# Mutating a minibinder against YdeE

The starting design is a 68-residue minibinder modelled against YdeE, a predicted transcriptional regulator from Bacillales, possibly represented here by a single domain. All structures and outcomes below come from a structural model and remain unverified by experiment.

Target sequence: MSETKLPDMTVKDLDELKLVGFRVLCAGDDYINEIPKASSRLSARMKEIKRVVSPVHQYGAFVVEGDEDDNDGYWVCVEVEEVEDIPPDMVTLTVPPQKYAVTRHRGNNKKIMDAYDELHRWINEHHYTRLKNQWHIEKFNSWMDAENVDVELYDTISD

Starting binder: NNIPFFFYYAFYVLLKRSMTAEELLERSGGALAAAAEEDEEEAEELEKEVTRALLEELYEEALEEQRQ

A model of the two together, with the target as the first chain:
């Protein structure tokens, strides 16, 4: 049985994604502390969210060229089947149907940037265009152990 | 504990956007000015290199702080 040496890279068209959680918006060098706080808060308060899709994944959502308007910052959320009775201090985000180039990274967190570099290179080689003004997704399967991160990286593209 | 969250692309993107043009120029040793005028792809690559270096510095500082 062989171990994969190259992450599988593929194109996916996803339907609408309904997300509920917290928006992090702060000074750029504060995100490294504020995102983990939001992740912990989401985990602690998961039972307050109705209609969560199973199995549960943490989603990160952001716009690469976002600014201080409605699309700046980082959303830490879970997917729901429908938006119902959201706690007043949580937010919702509806990501429209989009096309993504996708890769999965498993292992040490220091290699995540290498995975993105490889994905961006793959996108360019296959003549896709990255849509930096649209929602990008990080879908987490495991995120609390720096040596064993498991995340799917979704870069939004067009033909 | 924020150690597992370093090197997420989101954090890289958000950190990069927090830097002023002057800060990027200084961290590139002035190379960014020439690239920005003549070659957009080279300028983008330099910005990436500068930002990644800063991210690695912050990571090492966080590791050192954790050991205190």
């Amino acid at each position: 049985m062989s171990e994969t040496k190259l992450p599988d890279m593929t194109v996916k068209d996803l339907d609408e994604l309904k997300l509920v959680g917290f928006r992090v918006l702060c000074a750029g060098d504060d995100y490294i502390n504020e995102i983990p706080k939001a992740s912990s808060r989401l985990s602690a308060r998961m039972k307050e969210i109705k209609r969560v899709v199973s199995p549960v994944h943490q989603y990160g959502a952001f716009v690469v060229e976002g600014d201080e308007d409605d699309n700046d910052g980082y959303w830490v959320c879970v997917e729901v089947e429908e938006v119902e009775d959201i706690p007043p201090d949580m937010v919702t985000l509806t990501v429209p149907p989009q096309k993504y180039a996708v890769t999965r990274h498993r292992g040490n967190n220091k290699k995540i940037m290498d995975a993105y570099d490889e994905l961006h290179r793959w996108i360019n080689e296959h003549h896709y265009t990255r849509l930096k003004n649209q929602w990008h997704i990080e879908k987490f399967n495991s995120w609390m152990d720096a040596e064993n991160v498991d995340v799917e990286l979704y870069d939004t593209i067009s033909d | 504990n924020n150690i597992p969250f370093f090197f997420y692309y989101a954090f890289y993107v958000l950190l990069k956007r927090s830097m002023t043009a002057e800060e990027l120029l200084e961290r590139s040793g002035g190379a960014l000015a020439a690239a920005a005028e003549e070659d957009e792809e080279e300028a983008e690559e330099l910005e990436k290199e500068v930002t990644r270096a800063l991210l690695e510095e912050l990571y090492e500082e966080a590791l050192e702080e954790q050991r205190q």

The binder lays an aromatic N-terminal loop and its first helix across target residues including Tyr31, Ile32, Phe62 and Met113. From its fourth helix, Lys48 and Arg52 form salt bridges with target Asp117. Each mutant is compared with the current lead, initially this design.

## Proline in place of Phe6

With proline in place of Phe6, the binder is predicted to hold the target about as firmly. Phe6 rests on target Ile32, whereas proline meets target Phe140, Trp143 and Val149, leaving Ile32 to binder Phe5. The loop apparently trades one hydrophobic fit for another, and the lead is unchanged.

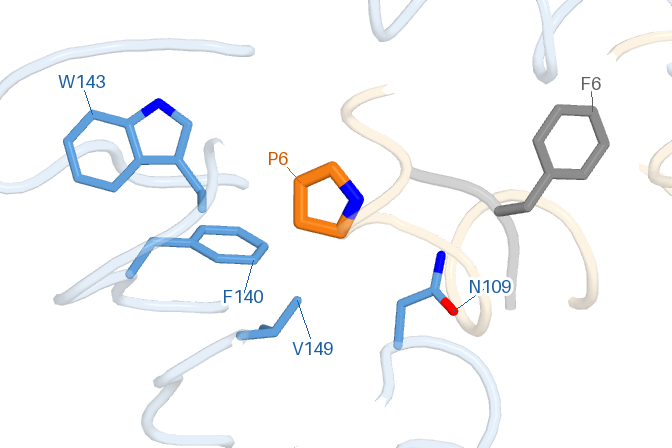
Proline in place of Phe6 near target Phe140, Trp143 and Val149, with the old side chain gray, the new one orange and target residues blue. Here and below, any dashes link polar atoms that lie close in one sampled model; the discussion ignores those that don't recur across predictions.

## Histidine in place of Arg17

With histidine in place of Arg17, the modelled association seems to deteriorate. From the first helix, arginine forms a salt bridge with target Asp72 and hydrogen-bonds to the backbone of target Gly66. Histidine, shorter and mostly neutral, bonds only to the target's Val64 backbone, probably a poor exchange. Arg17 stays.

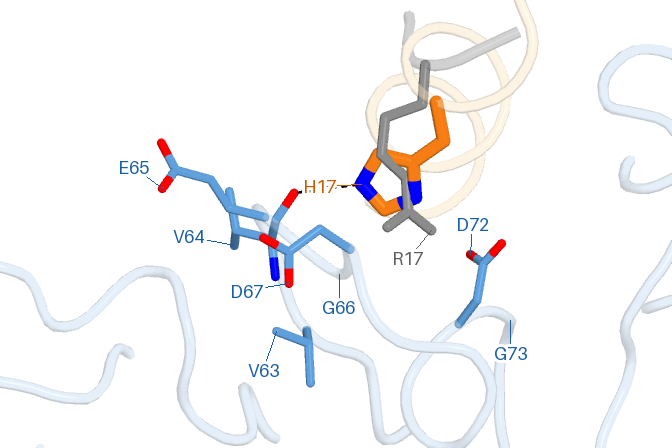
Histidine in place of Arg17, beside target Val64, Gly66 and Asp72.

## Phenylalanine in place of Leu14

My read on phenylalanine in place of Leu14 is a probable gain in predicted affinity. The ring keeps this helix position's contacts with target Tyr31 and Gly73 and adds target Phe62 and Tyr74, plausibly filling the space better. This mutant becomes the lead.

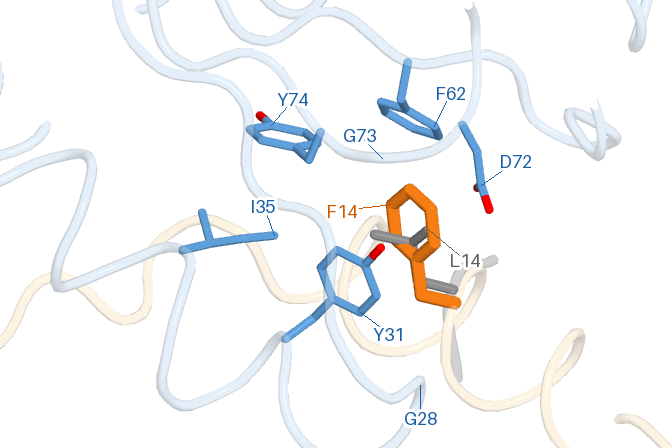
Phenylalanine in place of Leu14, among target Tyr31, Phe62, Gly73 and Tyr74.

## Arginine in place of Phe7

The binder bearing arginine in place of Phe7 is expected to stick less well than the current lead. In that lead's loop, Phe7 nestles against target Ile35, Ser39, Tyr74 and Phe140. Arginine instead lies beside the like-charged target Lys110. The lost packing appears to go uncompensated in this sequence, so the mutation is dropped.

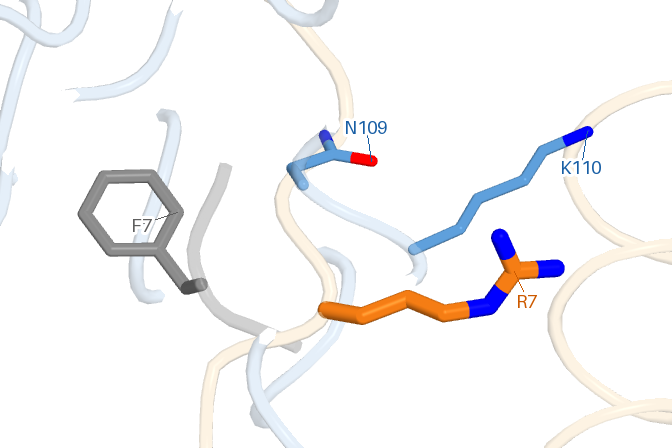
Arginine in place of Phe7, with target Asn109 and Lys110.

## Arginine, leucine and isoleucine in place of Asn2, Phe5 and Tyr8

With arginine in place of Asn2, leucine in place of Phe5 and isoleucine in place of Tyr8, the modelled grip is about as firm. Position 2 makes little contact either way. Leu5 keeps target Pro36 but loses Ile32, while position 8 moves from target Lys110 and Met113 to Ile35, Tyr74, Glu138 and Phe140. These shifts may cancel, and none is kept.

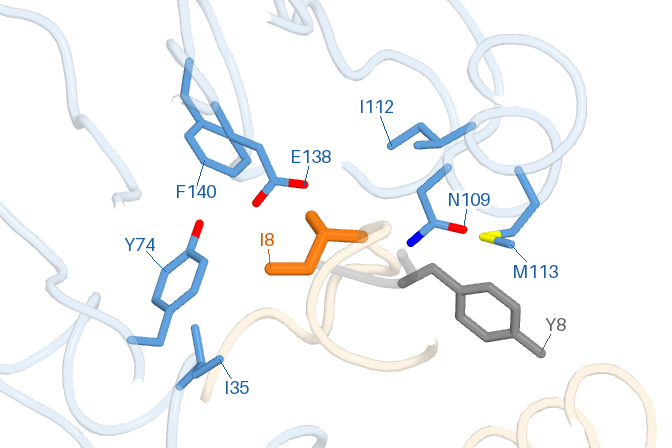
Isoleucine in place of Tyr8, with target Ile35, Tyr74, Met113 and Phe140.

## Leucine in place of Tyr12

With leucine in place of Tyr12, the predicted association appears to weaken. Both side chains touch target Met113 from the first helix, so the local contacts leave this unexplained. Binder Phe5 does lose its packing and a backbone hydrogen bond, suggesting an indirect effect on the loop. Tyr12 remains.

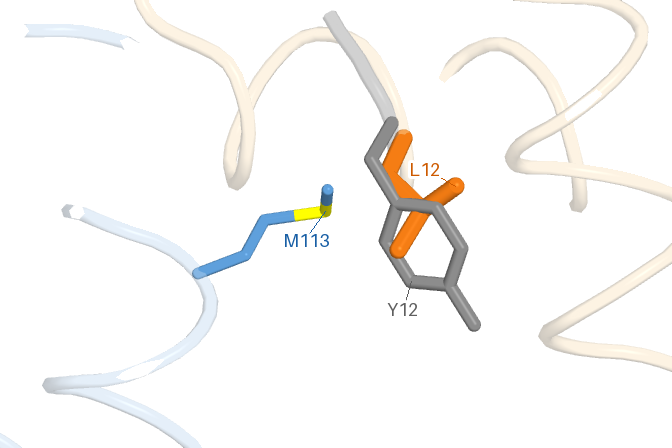
Leucine in place of Tyr12, next to target Met113.

## Isoleucine in place of Phe6

Isoleucine in place of Phe6 probably makes no real difference to computed affinity. In the current lead, Phe6 sits against target Phe140, Trp143 and Val149, and isoleucine reaches all three. This hydrophobic patch seems not to require an aromatic partner. The lead stands.

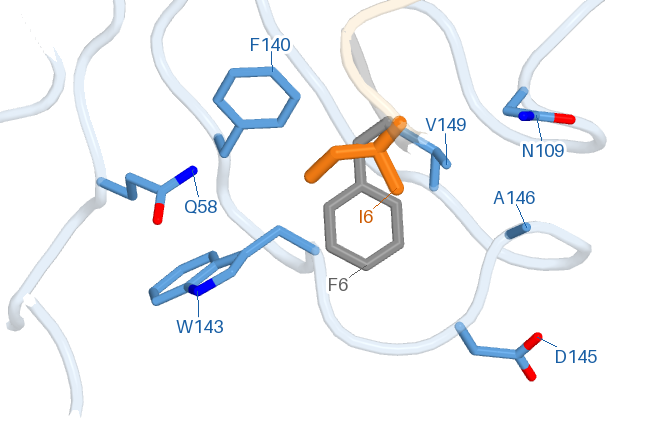
Isoleucine in place of Phe6, against target Phe140, Trp143 and Val149.

## Methionine, arginine and alanine in place of Phe6, Phe7 and Phe11

The binder bearing methionine in place of Phe6, arginine in place of Phe7 and alanine in place of Phe11 is predicted to stick better than the current lead. Met6 keeps target Trp143 and Val149, exchanging Phe140 for Asn109. Arg7 leaves its hydrophobic site to lie by target Lys110 and bond through the backbone to target Asn109. Ala11 retains target Tyr31 and Ile32 but releases Ile35 and Pro36, and binder Tyr8 gains target Ile35 and Phe140.

Removing bulk may let the loop settle differently, though no single mutation can be credited. All three are carried forward.

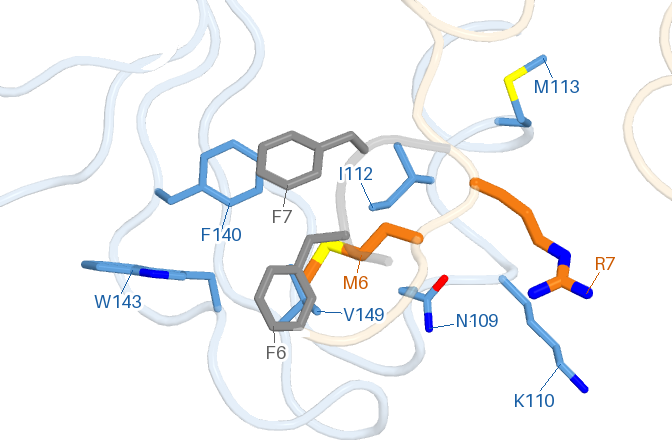
Methionine and arginine in place of Phe6 and Phe7, with target Asn109, Lys110, Trp143 and Val149.

## Phenylalanine in place of Arg7

With phenylalanine back in place of Arg7, the binder is expected to hold just about as firmly. The ring gives up target Asn109 and Lys110 and returns to the site around target Ile35, Tyr74 and Phe140, while binder Tyr8 loses Ile35. Positions 7 and 8 seem able to take turns there, and the preceding gain apparently does not depend on arginine. The lead keeps Arg7.

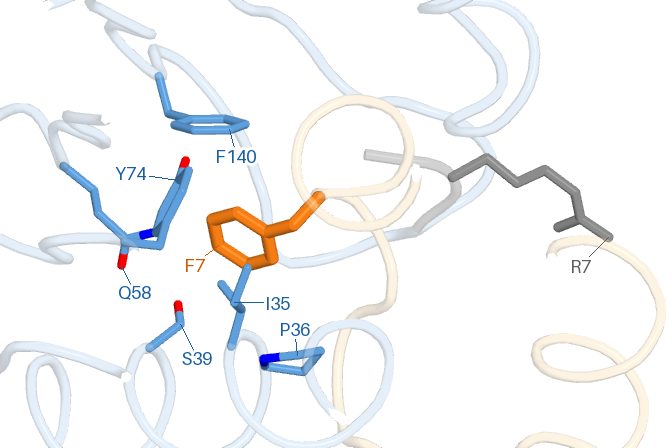
Phenylalanine in place of Arg7, among target Ile35, Pro36, Tyr74 and Phe140.

## Tryptophan in place of Arg17

With tryptophan in place of Arg17, the computed association seems to deteriorate sharply. The mutant has no reliable bound arrangement, so its contacts cannot be read. A bulky neutral ring cannot reproduce the salt bridge to target Asp72, which would fit the histidine result. The mutation is discarded.

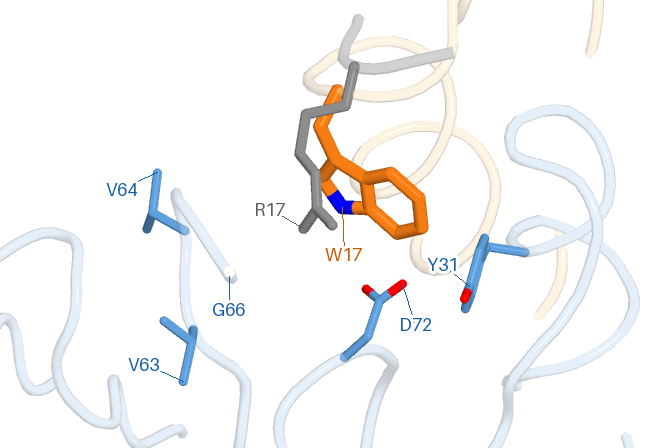
Tryptophan in place of Arg17, overlaid on the earlier design's pose near target Val64, Gly66 and Asp72.

## Methionine in place of Tyr9

I read methionine in place of Tyr9 as a large loss in predicted affinity. At the start of the first helix, tyrosine touches target Phe62, Met113, Tyr116 and His120 and hydrogen-bonds to target Arg130. Methionine retains only Met113 and Tyr116, suggesting that this site needs a broad ring. Tyr9 stays.

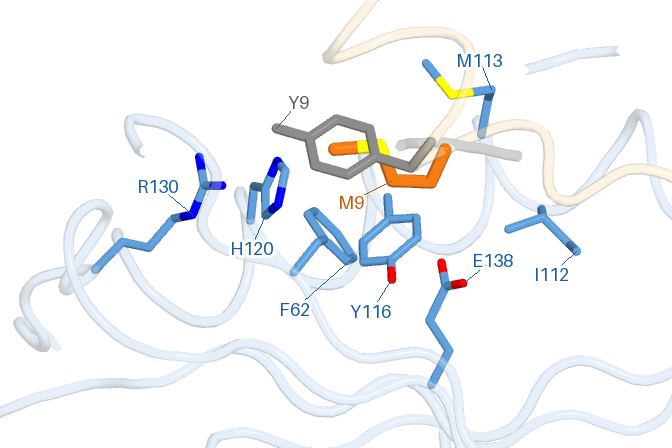
Methionine in place of Tyr9, with target Phe62, Met113, Tyr116, His120 and Arg130.

## Arginine in place of Phe14

The binder bearing arginine in place of Phe14 sticks better than the current lead in the model. It gives up target Phe62 and Gly73 but still leans on Tyr31, while its charged tip hydrogen-bonds to the backbone of target Val63 and Val64 and pairs with target Asp72. Arginine seems to serve both the nonpolar and polar sides of this site, and the mutant takes the lead.

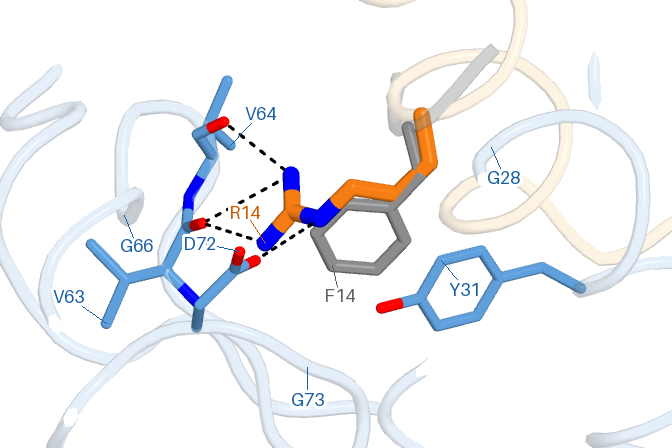
Arginine in place of Phe14, with target Tyr31, Val63, Val64 and Asp72.

## Aspartate in place of Tyr9

With aspartate in place of Tyr9, the binder is predicted to hold far less firmly. Of tyrosine's four packing partners, only target Tyr116 remains, and a negative charge now sits near target Glu138. As with methionine, lost packing is a likely cause, perhaps compounded here by repulsion. The lead is unchanged.

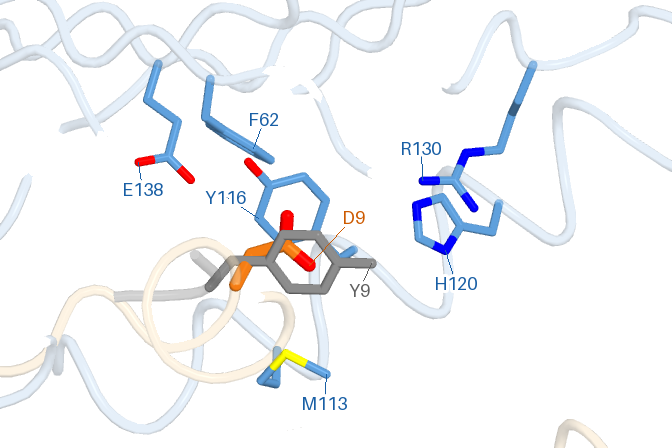
Aspartate in place of Tyr9, with target Phe62, Tyr116 and Glu138.

## Leucine in place of Ile3

With leucine in place of Ile3, the modelled association appears much weaker. Isoleucine rests the loop against target Pro36 and Lys37, which leucine only grazes, and binder Tyr8 also loses Pro36. Branching close to the backbone may matter, although these small shifts hardly explain so large a drop. Ile3 remains.

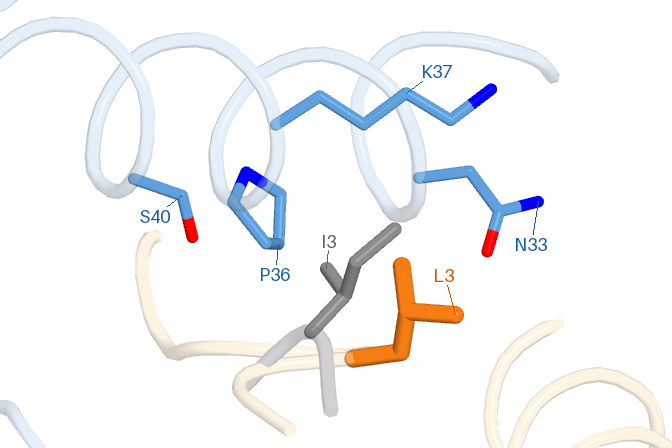
Leucine in place of Ile3, near target Pro36 and Lys37.

## Phenylalanine in place of Tyr8

Phenylalanine in place of Tyr8 probably brings a steep loss in computed affinity. Tyr8 lies against target Ile35, Pro36, Tyr74 and Phe140 and hydrogen-bonds to target Gln58. Lacking the hydroxyl, the ring moves to target Asn109, Lys110 and Met113, and binder Arg7 takes over part of the vacated site.

The hydroxyl may anchor this particular loop arrangement, since an earlier triple mutant tolerated isoleucine here. Tyr8 is retained.

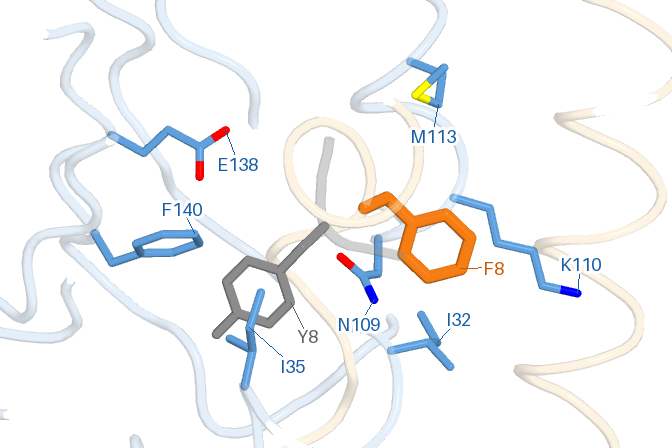
Phenylalanine in place of Tyr8, with target Ile35, Asn109, Lys110, Met113 and Phe140.

## Asparagine in place of Arg14

The binder bearing asparagine in place of Arg14 is expected to stick far worse than the current lead. It still touches target Tyr31 but loses the bonds to target Val63, Val64 and Asp72. Short and neutral, it seems to offer neither arginine's reach nor phenylalanine's packing. Arg14 stays.

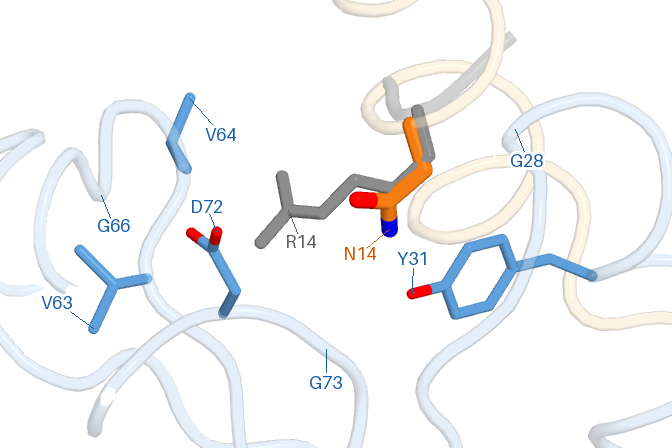
Asparagine in place of Arg14, with target Tyr31, Val63, Val64 and Asp72.

## Valine in place of Leu58

With valine in place of Leu58, the predicted hold is much looser. This fourth-helix position switches from target Asp29 to Ile32, while binder Ile3 and Arg7 lose contacts. Valine is less favorable in helices and may disturb the fold, but the contacts alone do not account for the size of the loss. It is not kept.

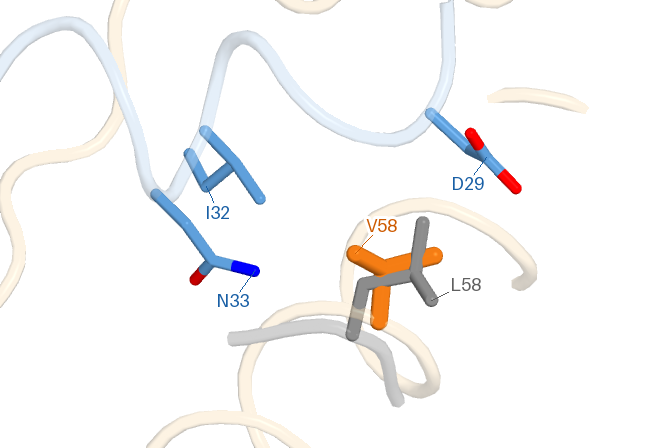
Valine in place of Leu58, near target Asp29 and Ile32.

## What this target wants from a binder

The best design overall has methionine in place of Phe6, arginine in place of Phe7, alanine in place of Phe11 and arginine in place of Leu14. It is predicted to bind far better than the start, with a confidently modelled interface.

Final binder: NNIPFMRYYAAYVRLKRSMTAEELLERSGGALAAAAEEDEEEAEELEKEVTRALLEELYEEALEEQRQ

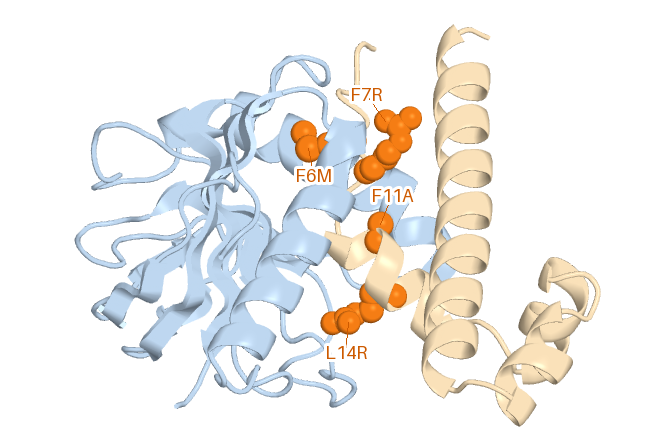
The final complex, with the target pale blue, the binder pale orange and side chains that differ from the start as orange spheres.

The predictions favor two tyrosine anchors on the binder: Tyr9 against target Phe62, Met113, Tyr116 and His120, and, in the final loop arrangement, Tyr8 against target Ile35, Tyr74 and Phe140 with a hydrogen bond to Gln58. They also favor arginines at binder positions 14 and 17, long enough to reach target Asp72 and the nearby backbone.

Binder position 6 accepts several hydrophobic side chains. Position 7 takes arginine or phenylalanine once Met6 and Ala11 are present, though those two are never tested separately. Binder Ile3, Tyr12 and Leu58 are best left alone, as even conservative-looking replacements weaken predicted binding.

The modelled results argue against a smaller or acidic residue at binder position 9, a short neutral one at 14, removing the charge at 17, and removing the hydroxyl of Tyr8 from the final design.